Client: The target is a WYL domain-containing protein from Methanosarcinales archaeon ANME-2c ERB4.

Target sequence: MNARICDVIRDRKIIRFSYSGGFRKVEPFCHGISTVGNDMLRGWQIDGYSESGKPQGWKLFRVDMIPRLTITDEAFEGRRPGYTPKDSAMTTVYCHV

Starting minibinder, 81 residues: QSAREAALLSRETRQAIALAVAFLMTMPPKRAEKQFEWGFLFVRDSARNAGVPFDSKLVRRVFRAQFRRAQEARRRRLASQ

This is the structural model for those sequences.
């Protein structure tokens, strides 16, 4: 469980971080643990690198692949299409929008 | 010059610059150039999160200089293969 991730989810702060392939700007929605024990972050990426060329939309991030998370001075509403706090990729959800 | 200017920055800002440059060097040179501004914003947000002063013009000059040096070093290494 990553307390800083839960803080930004609770406070609805947009975050920026380096991740595979490039930098990302993300609205963090849900944080929990996967069936194999990896801490995960479900977020709505609003801009940044995308392998598929589709930079906007739902993304699932492994927390251990985020070397340094930064908090922007921007907030988000916390409403995006298709969001559910019962994330099917997670066996336990620590915190969510 | 760049080395003297870097000494004017906080330790936290210098560290954020080093991390951003290192990450940019993990991607191909053309992508690194396209991601340069993203790296600068990462440095800015890092400084703000650490509660240290942020001189945008000074930080950009130092960041760009370190980025250019890292790109040139990579280019020379590849050219010597």
């Amino acid at each position: 469980m990553n307390a800083r991730i839960c803080d930004v989810i609770r406070d609805r702060k947009i975050i920026r971080f380096s991740y595979s392939g490039g930098f990302r700007k993300v609205e963090p929605f849900c944080h929990g643990i996967s069936t194999v024990g990896n801490d995960m972050l479900r977020g709505w990426q609003i801009d940044g690198y995308s392998e598929s060329g589709k930079p906007q939309g739902w993304k699932l991030f492994r927390v251990d692949m985020i070397p340094r998370l930064t908090i922007t001075d921007e907030a988000f509403e916390g409403r995006r299409p298709g969001y559910t706090p019962k994330d099917s990729a997670m066996t336990t959800v620590y915190c969510h929008v | 010059q760049s080395a003297r200017e870097a000494a004017l920055l906080s330790r936290e800002t210098r560290q954020a610059i080093a991390l951003a440059v290192a990450f940019l060097m993990t991607m191909p040179p053309k992508r690194a150039e396209k991601q340069f501004e993203w790296g600068f914003l990462f440095v800015r947000d890092s400084a703000r999160n650490a509660g240290v002063p942020f001189d945008s013009k000074l930080v950009r000059r130092v960041f760009r200089a370190q980025f250019r040096r890292a790109q040139e070093a990579r280019r020379r290494r590849l050219a010597s293969q």

How does it sit?

Consultant: The binder's third helix lies across target strands bearing R16, F23 and D47 and reaches the loop from R68 to D73. Its second helix meets the target from S18 to F23. All structures and binding effects here come from computation, not experiment.

Client: Binder Q35 touches target G22 and hydrogen-bonds to target F23's backbone. Is Q35→I predicted to strengthen or weaken binding?

Consultant: To weaken it greatly, with no reliable bound arrangement. Isoleucine's side chain cannot hydrogen-bond, so an anchor is probably lost.

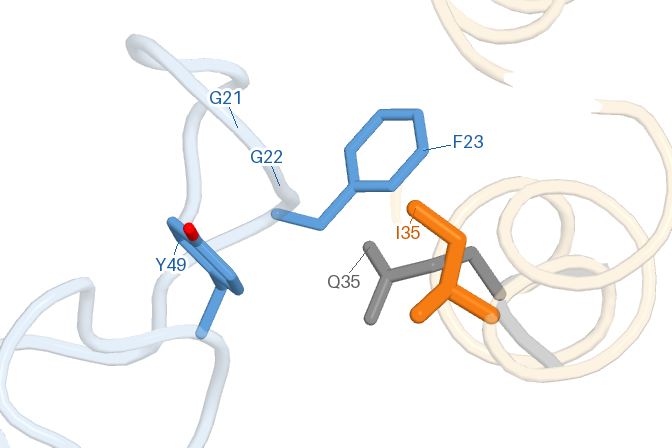
Q35→I near target G21, G22, F23 and Y49, with the old side chain gray, the new one orange and the target blue. Dashes in these pictures mark polar contacts in a single prediction; only those that persist from model to model count as bonds in the text.

Client: Binder F23 rests against target S18, Y19, G22 and F23. True or false: F23→T would cost some binding.

Consultant: False; predicted binding is retained. Threonine still touches target S18 and F23, and a new hydrogen bond to S18 may offset the lost ring. The starting design remains our template, the best so far.

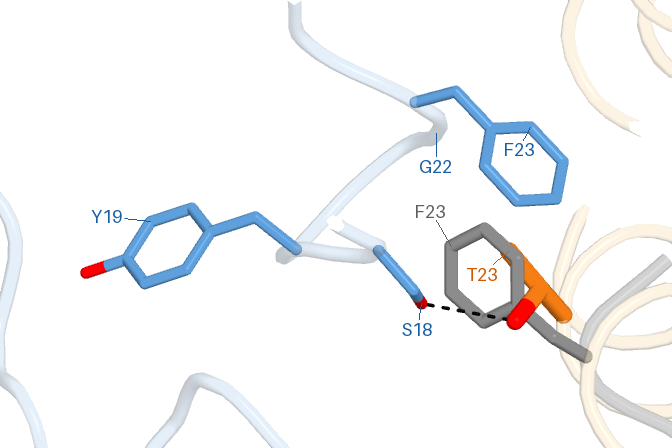
F23→T with target S18, Y19, G22 and F23.

Client: Binder R48 hydrogen-bonds to target I71's backbone and touches T72 and D73. Does R48→E make the binder stickier?

Consultant: No, far less sticky in the prediction. Glutamate loses those contacts and brings a negative charge near target D73, which likely repels it.

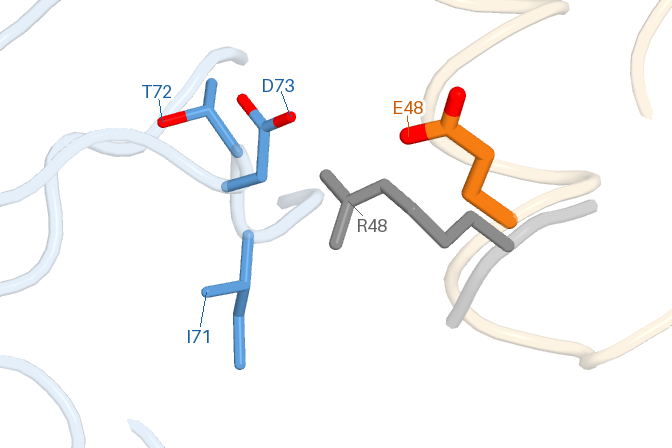
R48→E with target I71, T72 and D73.

Client: Binder L24 leans on target F23. Predict the effect of L24→I on complex formation.

Consultant: It is predicted to be disfavoured. Isoleucine still touches target F23, while binder W38 loses contact with target R24. Branching nearer the backbone may fit less well.

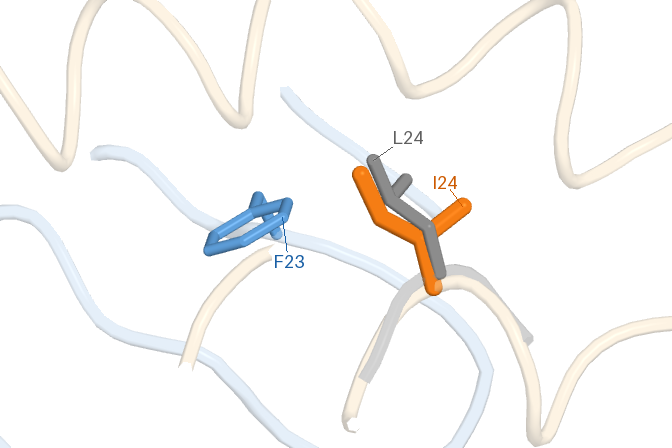
L24→I beside target F23.

Client: Binder L41 touches target R16, F42 touches target F23, R68 and T70, and R48 meets the I71 loop. Is the mutant with L41→M, F42→L and R48→F the better binder?

Consultant: No, predicted far worse, without a credible docked structure. Losing a ring and a hydrogen-bonding arginine could both matter, but the mutations can't be separated.

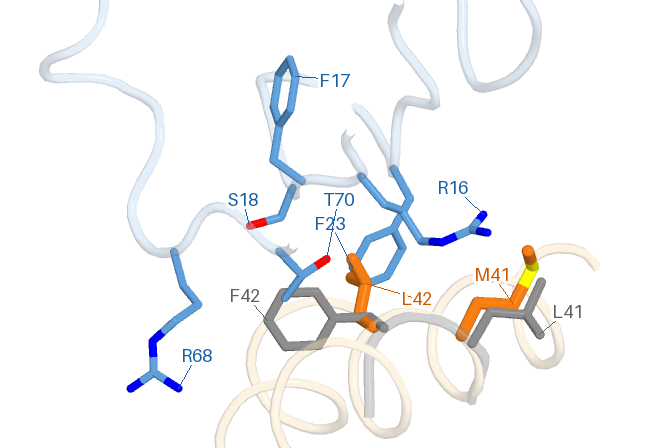
F42→L and L41→M laid onto the template's pose, near target R16, F23, R68 and T70.

Client: Back to binder F23, against target S18, Y19, G22 and F23. Any binding benefit from F23→H?

Consultant: None; it's a predicted liability. Histidine keeps all but target G22, which binder Q35 also loses. Its polar ring may suit this patch poorly, though threonine's result shows polarity alone isn't the explanation.

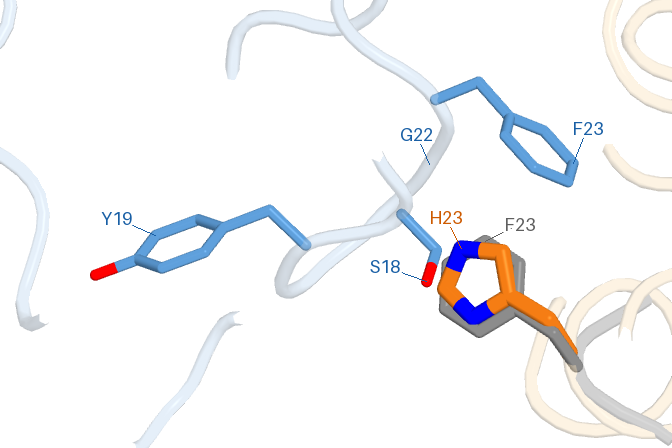
F23→H with target S18, Y19, G22 and F23.

Client: Binder D45 forms a salt bridge with target R16 and touches T70 and T72. Should D45→P strengthen or weaken binding?

Consultant: It is predicted to weaken it severely, leaving the complex uncertain. Proline removes the charge and probably distorts the helix.

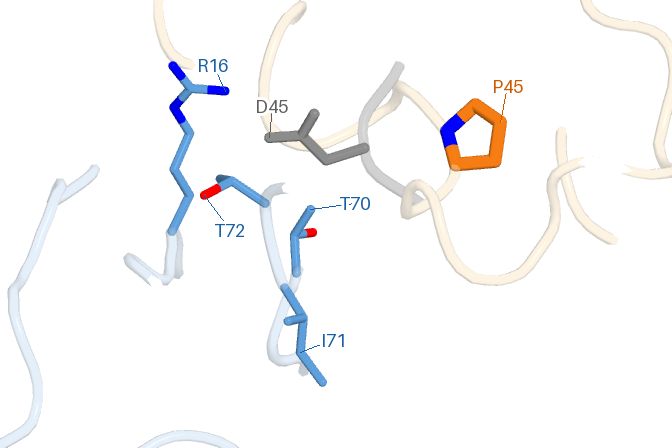
D45→P with target R16, T70, I71 and T72.

Client: Binder F23 and F42 both meet target F23, and L41 meets target R16. True or false: F23→L, L41→K and F42→Q together would cost binding.

Consultant: True, much of the predicted binding is lost, and no dependable placement emerges. Two rings vanish and lysine may repel target R16, but no single mutation can be blamed.

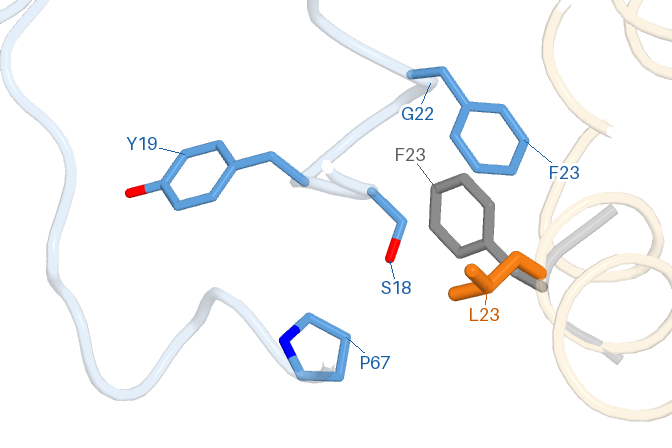
F23→L laid onto the template's pose, near target S18, Y19, G22, F23 and P67.

Client: Binder F42 touches target F23, R68 and T70, S46 grazes T70, and R74 has no lasting contact. Do F42→Y, S46→A and R74→Q make it stickier?

Consultant: Yes, predicted stickier, and this mutant becomes the template. Tyrosine touches target R16, F17, F23 and T70 and hydrogen-bonds to R68's backbone. A46 still only grazes, and Q74 stays clear. The new bond is a plausible cause, but alanine might also steady the helix, and no mutation is isolated.

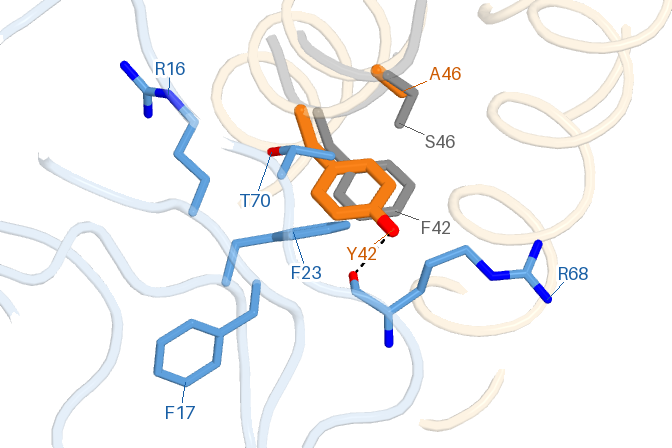
F42→Y and S46→A with target R16, F17, F23, R68 and T70.

Client: Binder D45 still pairs with target R16 and touches T72. What does D45→N do to complex formation?

Consultant: It is predicted to be strongly disfavoured, with no trustworthy bound structure. Asparagine is similar in size but neutral, which suggests the charge matters.

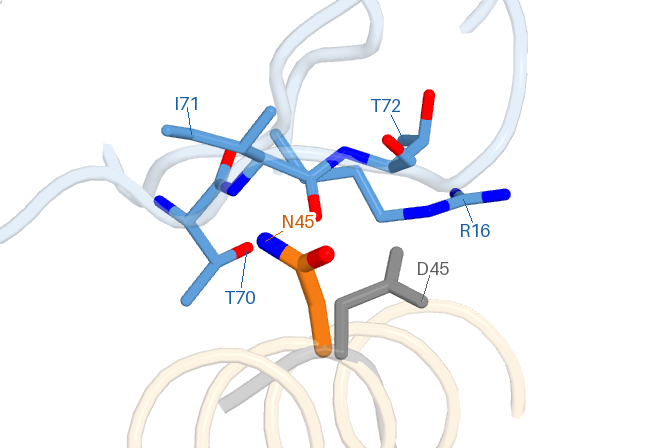
D45→N laid onto the template's pose, near target R16, T70, I71 and T72.

Client: Binder R31 lies against target Y49. Is R31→L the better binder?

Consultant: No, predicted worse. Leucine only brushes target G21 and Y49, although binder Q35 gains a hydrogen bond to G21's backbone. Arginine's reach to the aromatic ring probably helps.

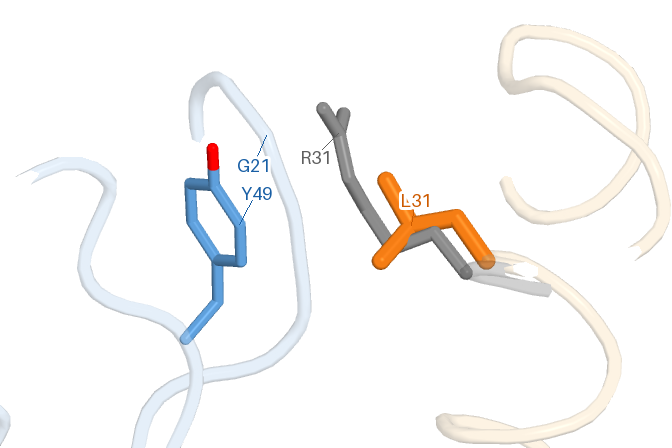
R31→L with target G21 and Y49.

Client: Binder A20 just skims target F23. Any benefit from A20→G?

Consultant: None; predicted binding suffers. Glycine skims it too, so contacts don't explain this. It may loosen the second helix.

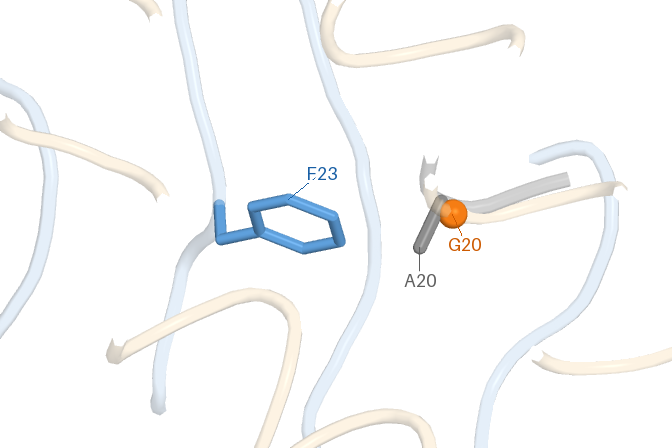
A20→G beside target F23.

Client: Binder G39 makes only glancing contact with target F23. Is G39→W expected to strengthen or weaken binding?

Consultant: To weaken it greatly. Tryptophan reaches target S18 and F23, but binder F23 loses target Y19, G22 and F23 and meets P67 instead. The large ring apparently crowds out its neighbour.

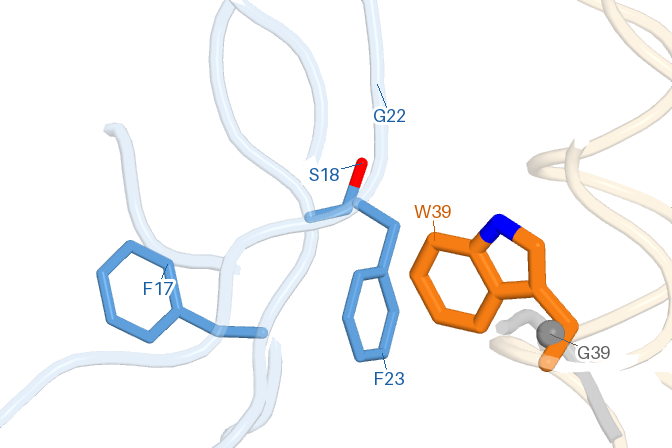
G39→W with target F17, S18, G22 and F23.

Client: In this template, binder R48 touches target D73. True or false: R48→M would cost binding.

Consultant: True, some predicted binding is lost. Methionine touches target T72 and D73 but is uncharged. Alongside glutamate's larger loss, this suggests a preference for positive charge.

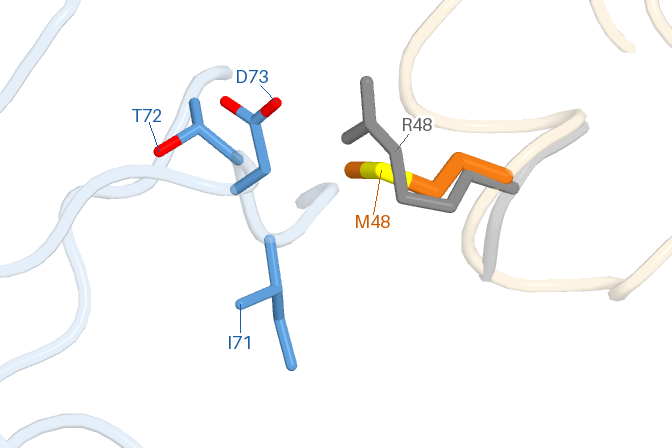
R48→M with target I71, T72 and D73.

Client: Binder A20 skims target F23, R44 sits near the similarly charged target R16, and D45 pairs with that arginine. Do A20→I, R44→F and D45→E make it stickier?

Consultant: No, far less sticky by prediction. Isoleucine meets target F23, phenylalanine finds no stable contact, and glutamate keeps the salt bridge while hydrogen-bonding to target T70. Those contacts don't explain the loss, and the culprit is unresolved.

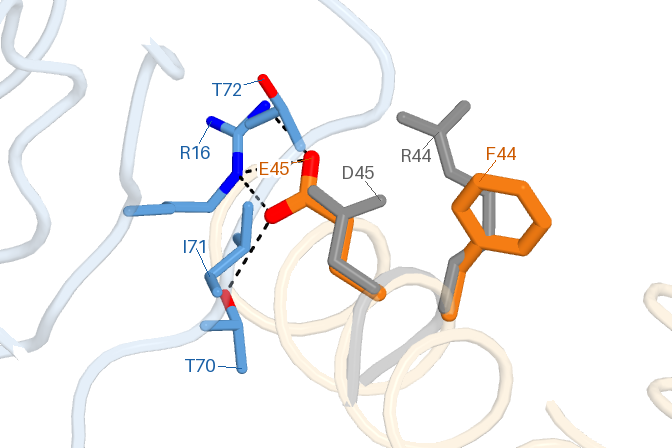
D45→E and R44→F with target R16, T70, I71 and T72.

Client: Binder L19 only brushes target R68. Predict the effect of L19→Y on complex formation.

Consultant: It is predicted to be favoured, giving a new template. Tyrosine lies against target S18, P67 and R68 and hydrogen-bonds to S18. Its longer, hydroxyl-tipped side chain seems to reach surface that leucine can't.

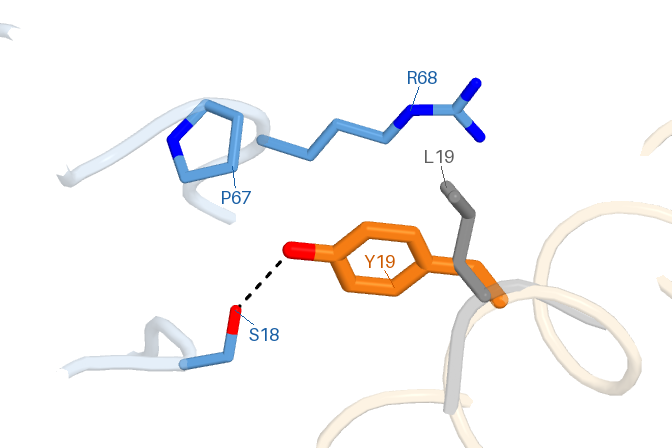
L19→Y with target S18, P67 and R68.

Client: Binder F23 still contacts target S18, Y19, G22 and F23. On this template, is F23→H the better binder?

Consultant: No, predicted worse again. Histidine touches target S18, G22 and F23 and hydrogen-bonds to target Y19's backbone. That bond may not repay the cost of burying a polar ring.

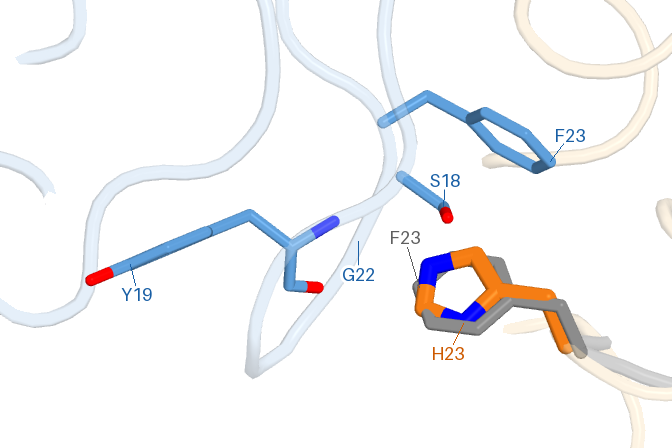
F23→H with target S18, Y19, G22 and F23.

Client: Binder W38 now touches target F23 and D47. Any benefit from W38→H?

Consultant: Yes, a predicted benefit, and it is carried into the template. Histidine touches the same residues, so contacts don't show why. A smaller, more polar ring may sit more comfortably beside target D47.

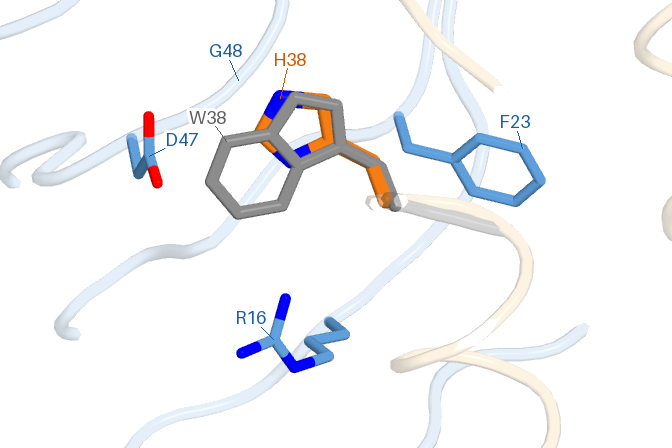
W38→H with target R16, F23, D47 and G48.

Client: Binder N49 touches target I71 and hydrogen-bonds to its backbone. Is N49→H predicted to strengthen or weaken binding?

Consultant: To weaken it. Histidine keeps the contact but not the bond, and binder R48 loses both its own bond to I71 and its contact with target D73. The ring probably disturbs their shared hold on the loop.

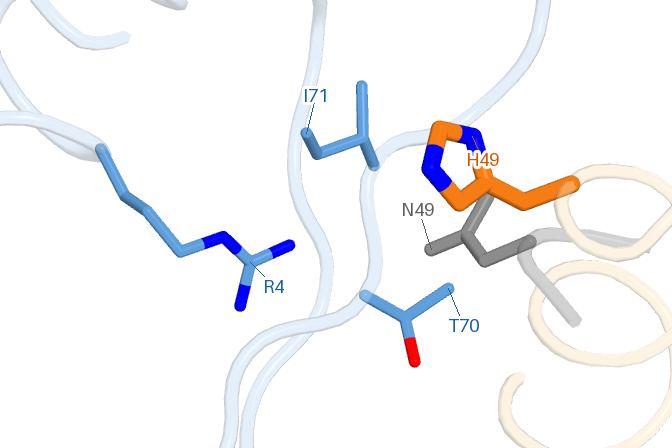
N49→H with target R4, T70 and I71.

Client: Which design is best overall?

Consultant: The template carrying L19→Y, W38→H, F42→Y, S46→A and R74→Q. It is predicted to bind far better than the start, with a confidently modelled interface.

Final sequence: QSAREAALLSRETRQAIAYAVAFLMTMPPKRAEKQFEHGFLYVRDAARNAGVPFDSKLVRRVFRAQFRRAQEAQRRRLASQ

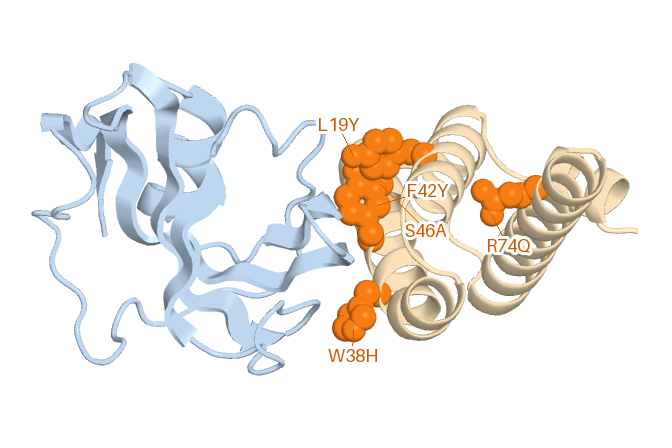
The whole final complex, with the target pale blue, the binder pale orange and side chains differing from the start as orange spheres.

Client: What does this target want from a binder?

Consultant: The predictions favour well-placed polar anchors. On the binder, keep acidic D45 against target R16, positive R48 near target D73, and the amides Q35 and N49 bonding to the backbones of target F23 and I71. R31 supplies reach to target Y49.

Around target F23, they favour binder L24, histidine over tryptophan at 38, and phenylalanine at 23, where threonine is comparable on the starting design. Tyrosine at 19 reaches target S18 and R68. Tyrosine at 42 bonds to R68's backbone, though its gain comes only in combination with A46 and Q74.

They disfavour losing the charge at binder 45 or 48, a large ring at 39, glycine at 20, isoleucine at 24 or 35, leucine at 31, and histidine at 23 or 49. Extra contacts alone don't guarantee better predicted binding, especially when a new side chain displaces its neighbours.